Interviewer: The target is a Peptidase S24/S26A/S26B/S26C domain-containing protein from Pseudomonas: MSADALQLPVYRGASCGWPSPTTDYAEHPLSLDELVGISASSTFLARATGTSMTGAGIHSGDILVIDKALDAAPGNVVIAIVDGEFTVKRLVRDGHRCSLVAENPDTAPLVFGDGEEVAIWGVVKWTLHRHA

The starting antibody Fv, numbered sequentially along each chain, is: VH: QVQLVQSGAEVKKPGSSVKVSCKASGGKLRYGRIHWVRQAPGQGLEWMGEIEILRDIIDYNQRFKGRVTITADESTSTAYMELSSLRSEDTAVYYCARSPANFISKLLYIWGQGTLVTVSS VL: DIVMTQTPLSLSVTPGQPASISCRSSQSLLNSYGLNLLHWYLQKPGQSPQLLIYEASYRFSGVPDRFSGSGSGTDFTLKISRVEAEDVGVYYCMQSIQLPLTFGQGTKLEIK

Computed backbone of the complex, before any changes:
């Protein structure tokens, strides 16, 4: 799968380590499940592939936390449907126009005018990136 | 260029049901959200509910307490609103309106022509 | 439910003169992204409503520039700089920050 076409439920098969150190967070232990809102039925996980969104900090192998029930706003990273394929893009407003933009310089934006509609399946809330 | 064309006017008796259709042309039903809004004679606008096929969204105004059912048929590009247990107060023009799918603003930028439903004994 | 209150409920205006319509909400319509989720519609006599202004201040495509919207949070205003005969009808504000979507009572604009 490419990063531009991710949209599937992913069961949690890997252990999530609790944060070892206490940070500047409040008085409670950090729960990853609570942080990313995984218990909601509208939440889906997908693994990113490819490099189209590296400008947004999304790298191949990253886990995307996606909420299907959120309405998208300008500036959000979204899972969109383009030509029947799921793709990861940034939703951008330019005046009265919307566009779907890859976060790399080599991909032209998809621009939509008045009366054209963008099919957005879900909003990417989190990217989980592994360094080790 | 999306247009919404609604079914014709209906006269109904109290206690019966009415099902109003809203056919989308010039675009696909799947890529927008259809809202239902009614207007009683001489009165303002009242939102009844919405449907979006792409994300499996159906929402209702709780004022109607399960009397309203909103459905869609992608193969005919048609949304439907059914109002049951009709009362004389349900006499109104019923509009369908379209907003962009999952856009946070939910601006109702395309409206059907309206369907007059008259409930009288 | 968010209550939307319009003032005045009726306006009689000489052609060429300005008009101003106020809309107040019972809760803030400013969301966490900085958008005011307040929209204005015109329903001309015998017609369906049509969108004029979205997100408080953006004119929809094809709407004349004599229409402008302003405001934030709970207080919003629609202005018509020079009223024309084609502007007659009922003006509604609508909030879209939460369900159910709710409209103001309407402001009827007439030419005197």
């Amino acid at each position: 799968m490419s990063a531009d076409a991710l949209q599937l439920p992913v069961y949690r098969g890997a252990s999530c380590g609790w944060p070892s150190p206490t940070t500047d967070y409040a008085e409670h232990p950090l729960s990853l499940d609570e942080l990313v809102g995984i218990s909601a039925s509208s939440t889906f996980l997908a693994r990113a592939t490819g490099t189209s969104m590296t400008g947004a900090g999304i790298h191949s192998g990253d886990i995307l936390v996606i909420d299907k029930a959120l309405d998208a706003a300008p500036g959000n990273v979204v899972i969109a449907i383009v030509d029947g394929e799921f793709t990861v893009k940034r939703l951008v407003r330019d005046g009265h126009r919307c566009s779907l933009v890859a976060e790399n310089p080599d991909t032209a934006p998809l621009v939509f005018g008045d009366g054209e509609e963008v099919a957005i399946w879900g909003v990417v809330k989190w990217t989980l990136h592994r360094h080790a | 260029q999306v247009q919404l064309v609604q079914s014709g006017a209906e006269v109904k008796k109290p206690g019966s049901s009415v099902k109003v259709s809203c056919k989308a042309s010039g675009g696909k039903l799947r890529y927008g959200r259809i809202h239902w809004v009614r207007q009683a004679p001489g009165q303002g606008l009242e939102w009844m509910g919405e449907i979006e096929i792409l994300r499996d969204i159906i929402d209702y105004n709780q004022r109607f307490k399960g009397r309203v059912t909103i459905t869609a048929d992608e193969s005919t590009s048609t949304a439907y609103m059914e109002l049951s247990s009709l009362r004389s107060e349900d006499t109104a023009v019923y509009y369908c309106a379209r907003s962009p799918a999952n856009f946070i603003s939910k601006l109702l930028y395309i409206w059907g022509q309206g369907t007059l439903v008259t409930v009288s004994s | 439910d968010i209550v939307m209150t319009q003032t005045p409920l009726s306006l009689s205006v000489t052609p060429g003169q300005p008009a101003s319509i106020s809309c107040r909400s019972s809760q803030s319509l400013l969301n966490s992204y900085g958008l005011n989720l307040l929209h204005w519609y015109l329903q001309k006599p015998g017609q369906s409503p049509q969108l004029l202004i979205y997100e408080a201040s953006y004119r929809f495509s094809g709407v004349p520039d004599r229409f402008s919207g302003s405001g934030s949070g709970t207080d919003f205003t629609l202005k018509i700089s020079r009223v024309e005969a084609e502007d007659v009808g009922v003006y509604y504000c609508m909030q879209s920050i939460q369900l159910p979507l709710t409209f103001g009572q309407g402001t009827k604009l007439e030419i005197k």

Designer: All structures and binding effects here are predicted rather than measured, and may be mistaken.

Interviewer: The first design changes P to Y at VH position 100 and R to T at VL position 59. What happens?

Designer: The start has no reliable pose, so the old contacts are unknown. The pair is a predicted gain and becomes the template. VH Y100 rests against target R97 and F112, while VL T59 makes no lasting contact. The tyrosine's packing may help, but neither mutation is isolated.

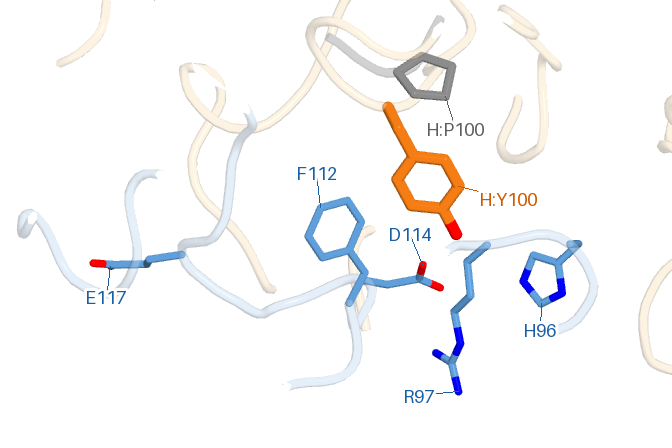
P to Y at VH position 100, old side chain gray and new orange, with target residues including R97 and F112 in blue. Dashes in these pictures mark polar contacts in a single prediction; the discussion ignores those that don't recur across predictions.

Interviewer: What about F to Y at VL position 60?

Designer: The phenylalanine lies against target H96. Tyrosine is expected to reduce affinity, so the template stays. It holds no steady contact, perhaps because its hydroxyl fits poorly there.

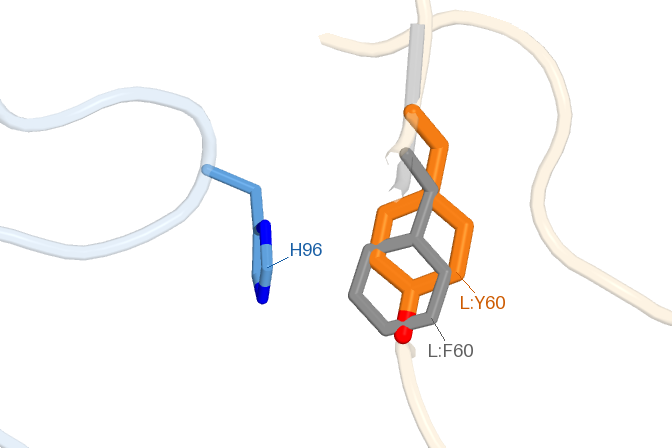
F to Y at VL position 60, with target H96.

Interviewer: And R to A at VH position 55, with A to E at VH position 101?

Designer: VH R55 forms a salt bridge with target D71, leans on K68 and hydrogen-bonds to its backbone. VH A101 grazes target A119 and I120. This is a large predicted loss, leaving no dependable pose. Removing the arginine or crowding in a glutamate could each be responsible.

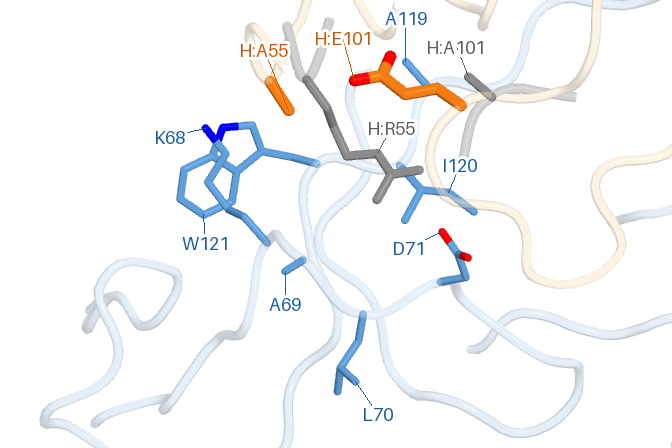
R to A at VH position 55 and A to E at 101, with target K68, D71, A119 and I120.

Interviewer: How do G to Y at VH position 27 and Y to F at VH position 31 fare?

Designer: The glycine brushes target G115, and the tyrosine contacts target I81, E117, V118 and A119. Predicted affinity is about unchanged, and neither mutation is kept. VH Y27 still only brushes the target, VH F31 keeps all but I81, and VH L54 loses target W121. The hydroxyl at 31 seems dispensable.

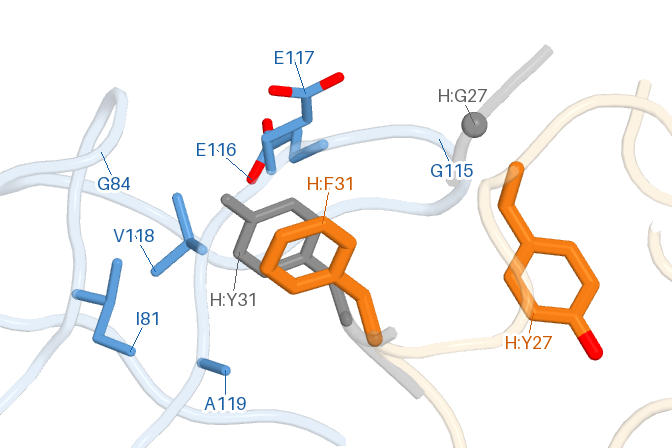
G to Y at VH position 27 and Y to F at 31, with target I81, G115 and E117 to A119.

Interviewer: Suppose VH takes R to Y at position 55 and N to L at position 102?

Designer: The arginine holds target K68 and D71. The asparagine pairs backbones with target A72, touches I120 and hydrogen-bonds to its backbone. This design is far less likely to bind, by the model, and cannot be placed confidently. Lost polar contacts at either site may explain it.

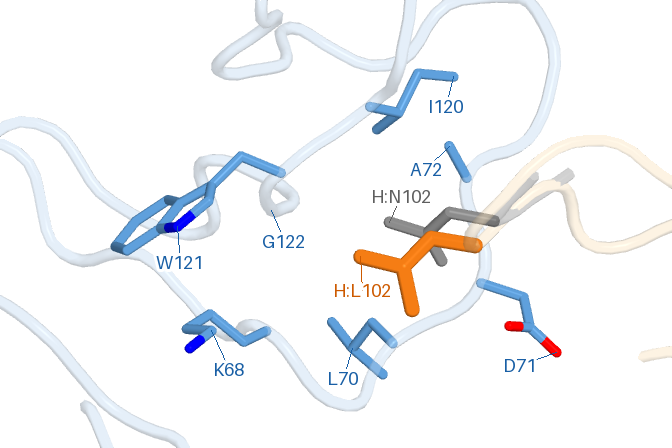
N to L at VH position 102, with target A72 and I120.

Interviewer: What of R to D at VH position 55 and Y to A at VL position 54?

Designer: Besides the arginine's contacts, this involves a framework tyrosine that lies on target G95 and H96 and bonds to their backbones. The predicted loss is large, with no trustworthy pose. Aspartate may repel target D71, though the missing tyrosine could also matter.

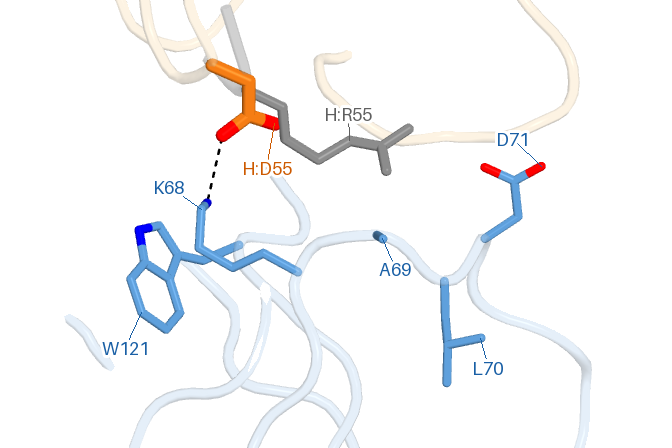
R to D at VH position 55, with target K68 and D71.

Interviewer: And K to F at VH position 28?

Designer: The lysine touches target E117 and forms a salt bridge with it. Expected affinity holds level, so the template stands. Phenylalanine lies against target E116 and E117, and VH N102 adds a hydrogen bond to the target's A72 backbone, possibly offsetting the lost charge pair.

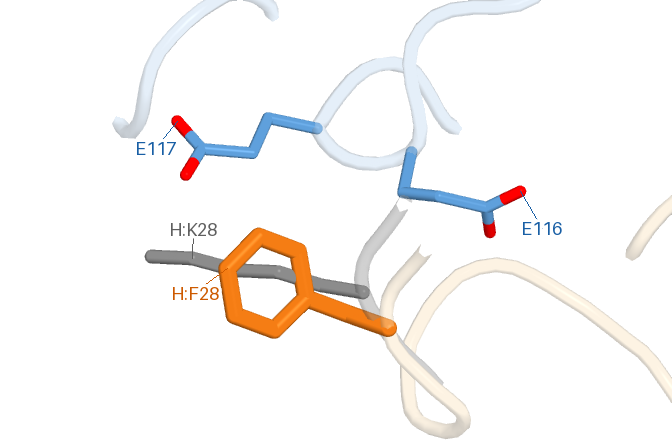
K to F at VH position 28, with target E116 and E117.

Interviewer: What if R to Y at VH position 55 comes with N to M at VH position 102?

Designer: The arginine engages target K68 and D71, the asparagine target A72 and I120. The pair is expected to reduce affinity sharply, and no reliable pose emerges. Methionine fares like leucine, which may point to the shared arginine replacement, although both designs also lose the asparagine.

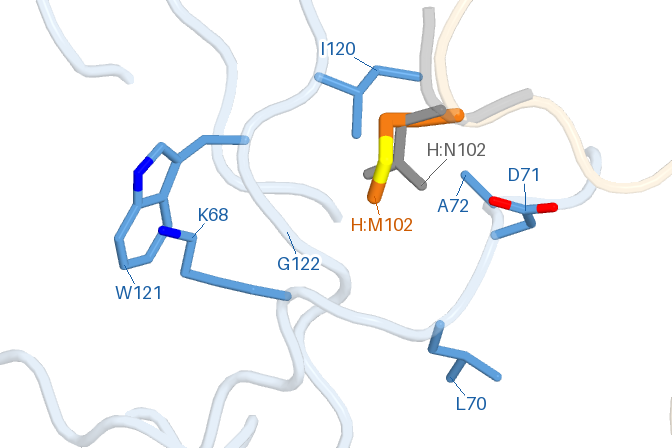
N to M at VH position 102, with target A72 and I120.

Interviewer: How about I to H at VH position 104 and K to N at VH position 106?

Designer: The isoleucine covers target D71 to A73 and pairs backbones with A72, while the lysine skims D71. The model finds little difference, and neither is retained. The pose shifts: VH H104 grazes target R93, and VH N106 has no stable contact. VH K28 and Y31 stop packing against target E117, but VH R98 and Y100 engage it, perhaps compensating.

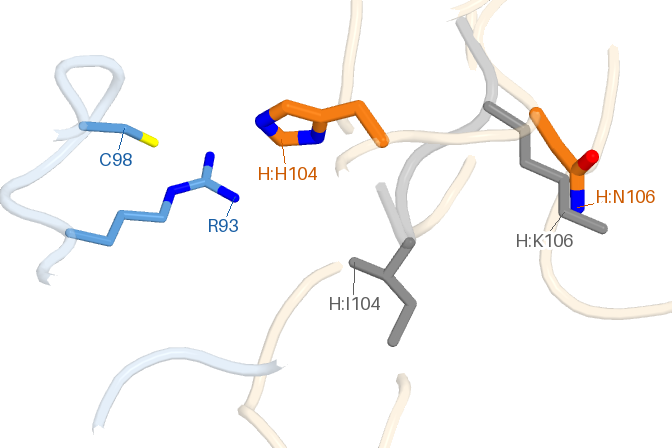
I to H at VH position 104 and K to N at 106, the old binder overlaid on the new pose, with target R93 and C98.

Interviewer: What follows from N to G at VH position 102 and S to R at VL position 57?

Designer: The asparagine bonds to target A72 and I120; the serine has no steady partner. This design is more likely to bind, by the model, and becomes the template. VH G102 keeps the backbone bond to target A72, VH A101 gains one to target I120, and VL R57 makes no lasting contact. The loop may settle better, but the credit cannot be divided.

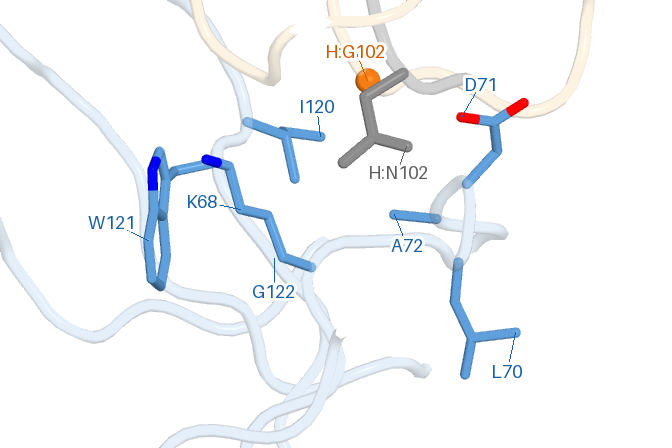
N to G at VH position 102, with target A72 and I120.

Interviewer: And G to F at VH position 102, with F to N at VH position 103?

Designer: The glycine bonds to target A72, and VH F103 sits against target L91, C98 and F112. The prediction is essentially neutral, so the template remains. VH F102 keeps the backbone bond and reaches target L91, V118 and I120, while VH N103 makes glancing contacts and VH A101 loses its backbone bond. One ring probably stands in for the other.

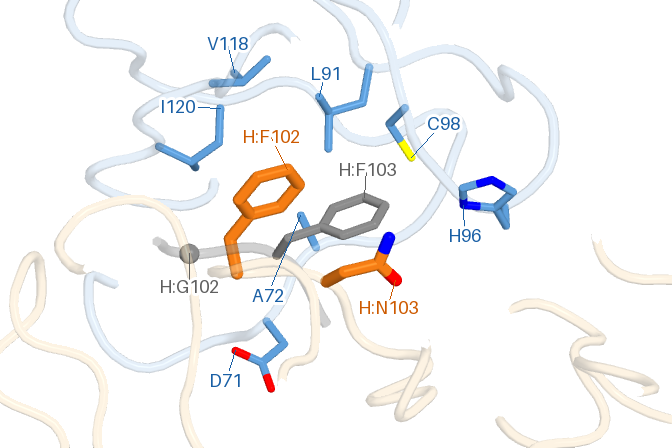
G to F at VH position 102 and F to N at 103, with target A72, L91, V118 and I120.

Interviewer: What about R to E at VH position 55 and L to V at VL position 35?

Designer: In this template, the arginine bonds to the backbones of target K68 and L70, rests on K68 and W121, and pairs with D71. The leucine skims target A73, P74 and R93. A large predicted loss follows, without a convincing pose. Repulsion between glutamate and target D71 is plausible.

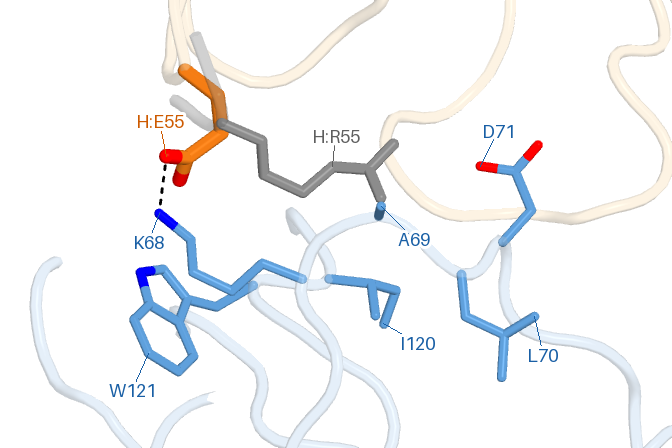
R to E at VH position 55, with target K68, L70, D71 and W121.

Interviewer: And R to Q at VH position 55 alone?

Designer: The arginine starts with those same contacts. Glutamine is expected to reduce affinity greatly, and gives no reliable pose. This isolates the position: arginine's charge and reach probably both matter, which fits every replacement tried.

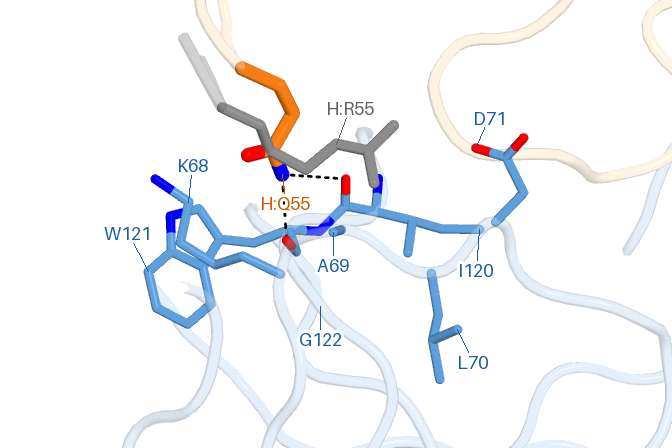
R to Q at VH position 55, with target K68, L70, D71 and W121.

Interviewer: What does Y to K at VH position 100 do?

Designer: Here the tyrosine only grazes target G113. Lysine brings a large predicted gain and joins the template. It hydrogen-bonds to the backbones of target G113, D114 and E116, and its flexible, positive side chain likely suits this acidic loop. VH V2, F103 and Y109 gain packing on target E117, V118 and G115 respectively, while a few other contacts lapse.

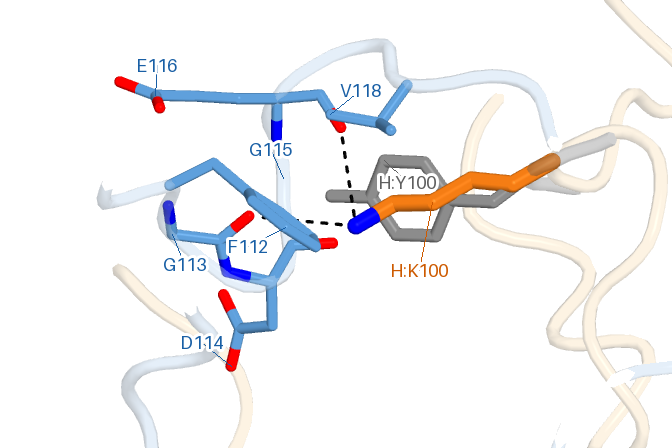
Y to K at VH position 100, with target G113, D114 and E116.

Interviewer: Which design ranks best overall?

Designer: That one, carrying VH K100 and G102 with VL R57 and T59. It is far more likely to bind than the start, by the model, with moderate confidence in the interface. Its sequence is: VH: QVQLVQSGAEVKKPGSSVKVSCKASGGKLRYGRIHWVRQAPGQGLEWMGEIEILRDIIDYNQRFKGRVTITADESTSTAYMELSSLRSEDTAVYYCARSKAGFISKLLYIWGQGTLVTVSS VL: DIVMTQTPLSLSVTPGQPASISCRSSQSLLNSYGLNLLHWYLQKPGQSPQLLIYEARYTFSGVPDRFSGSGSGTDFTLKISRVEAEDVGVYYCMQSIQLPLTFGQGTKLEIK

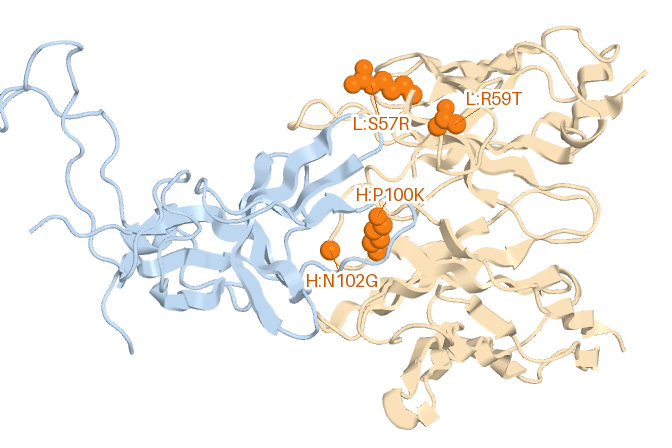
The final complex, target pale blue and binder pale orange, with side chains that differ from the start as orange spheres.

Interviewer: So what does this target want from a binder?

Designer: The predictions most clearly favor two positive side chains: arginine at VH 55 for target D71 and the nearby backbone, and lysine at VH 100 for the target's G113 to E116 loop. Less directly, they favor an aromatic ring at VH 103 or 102 against the hydrophobic patch around target L91, and a CDR-H3 backbone that bonds to target A72 and I120. They prefer phenylalanine to tyrosine at VL 60, and above all argue against replacing VH R55 with a neutral or acidic residue.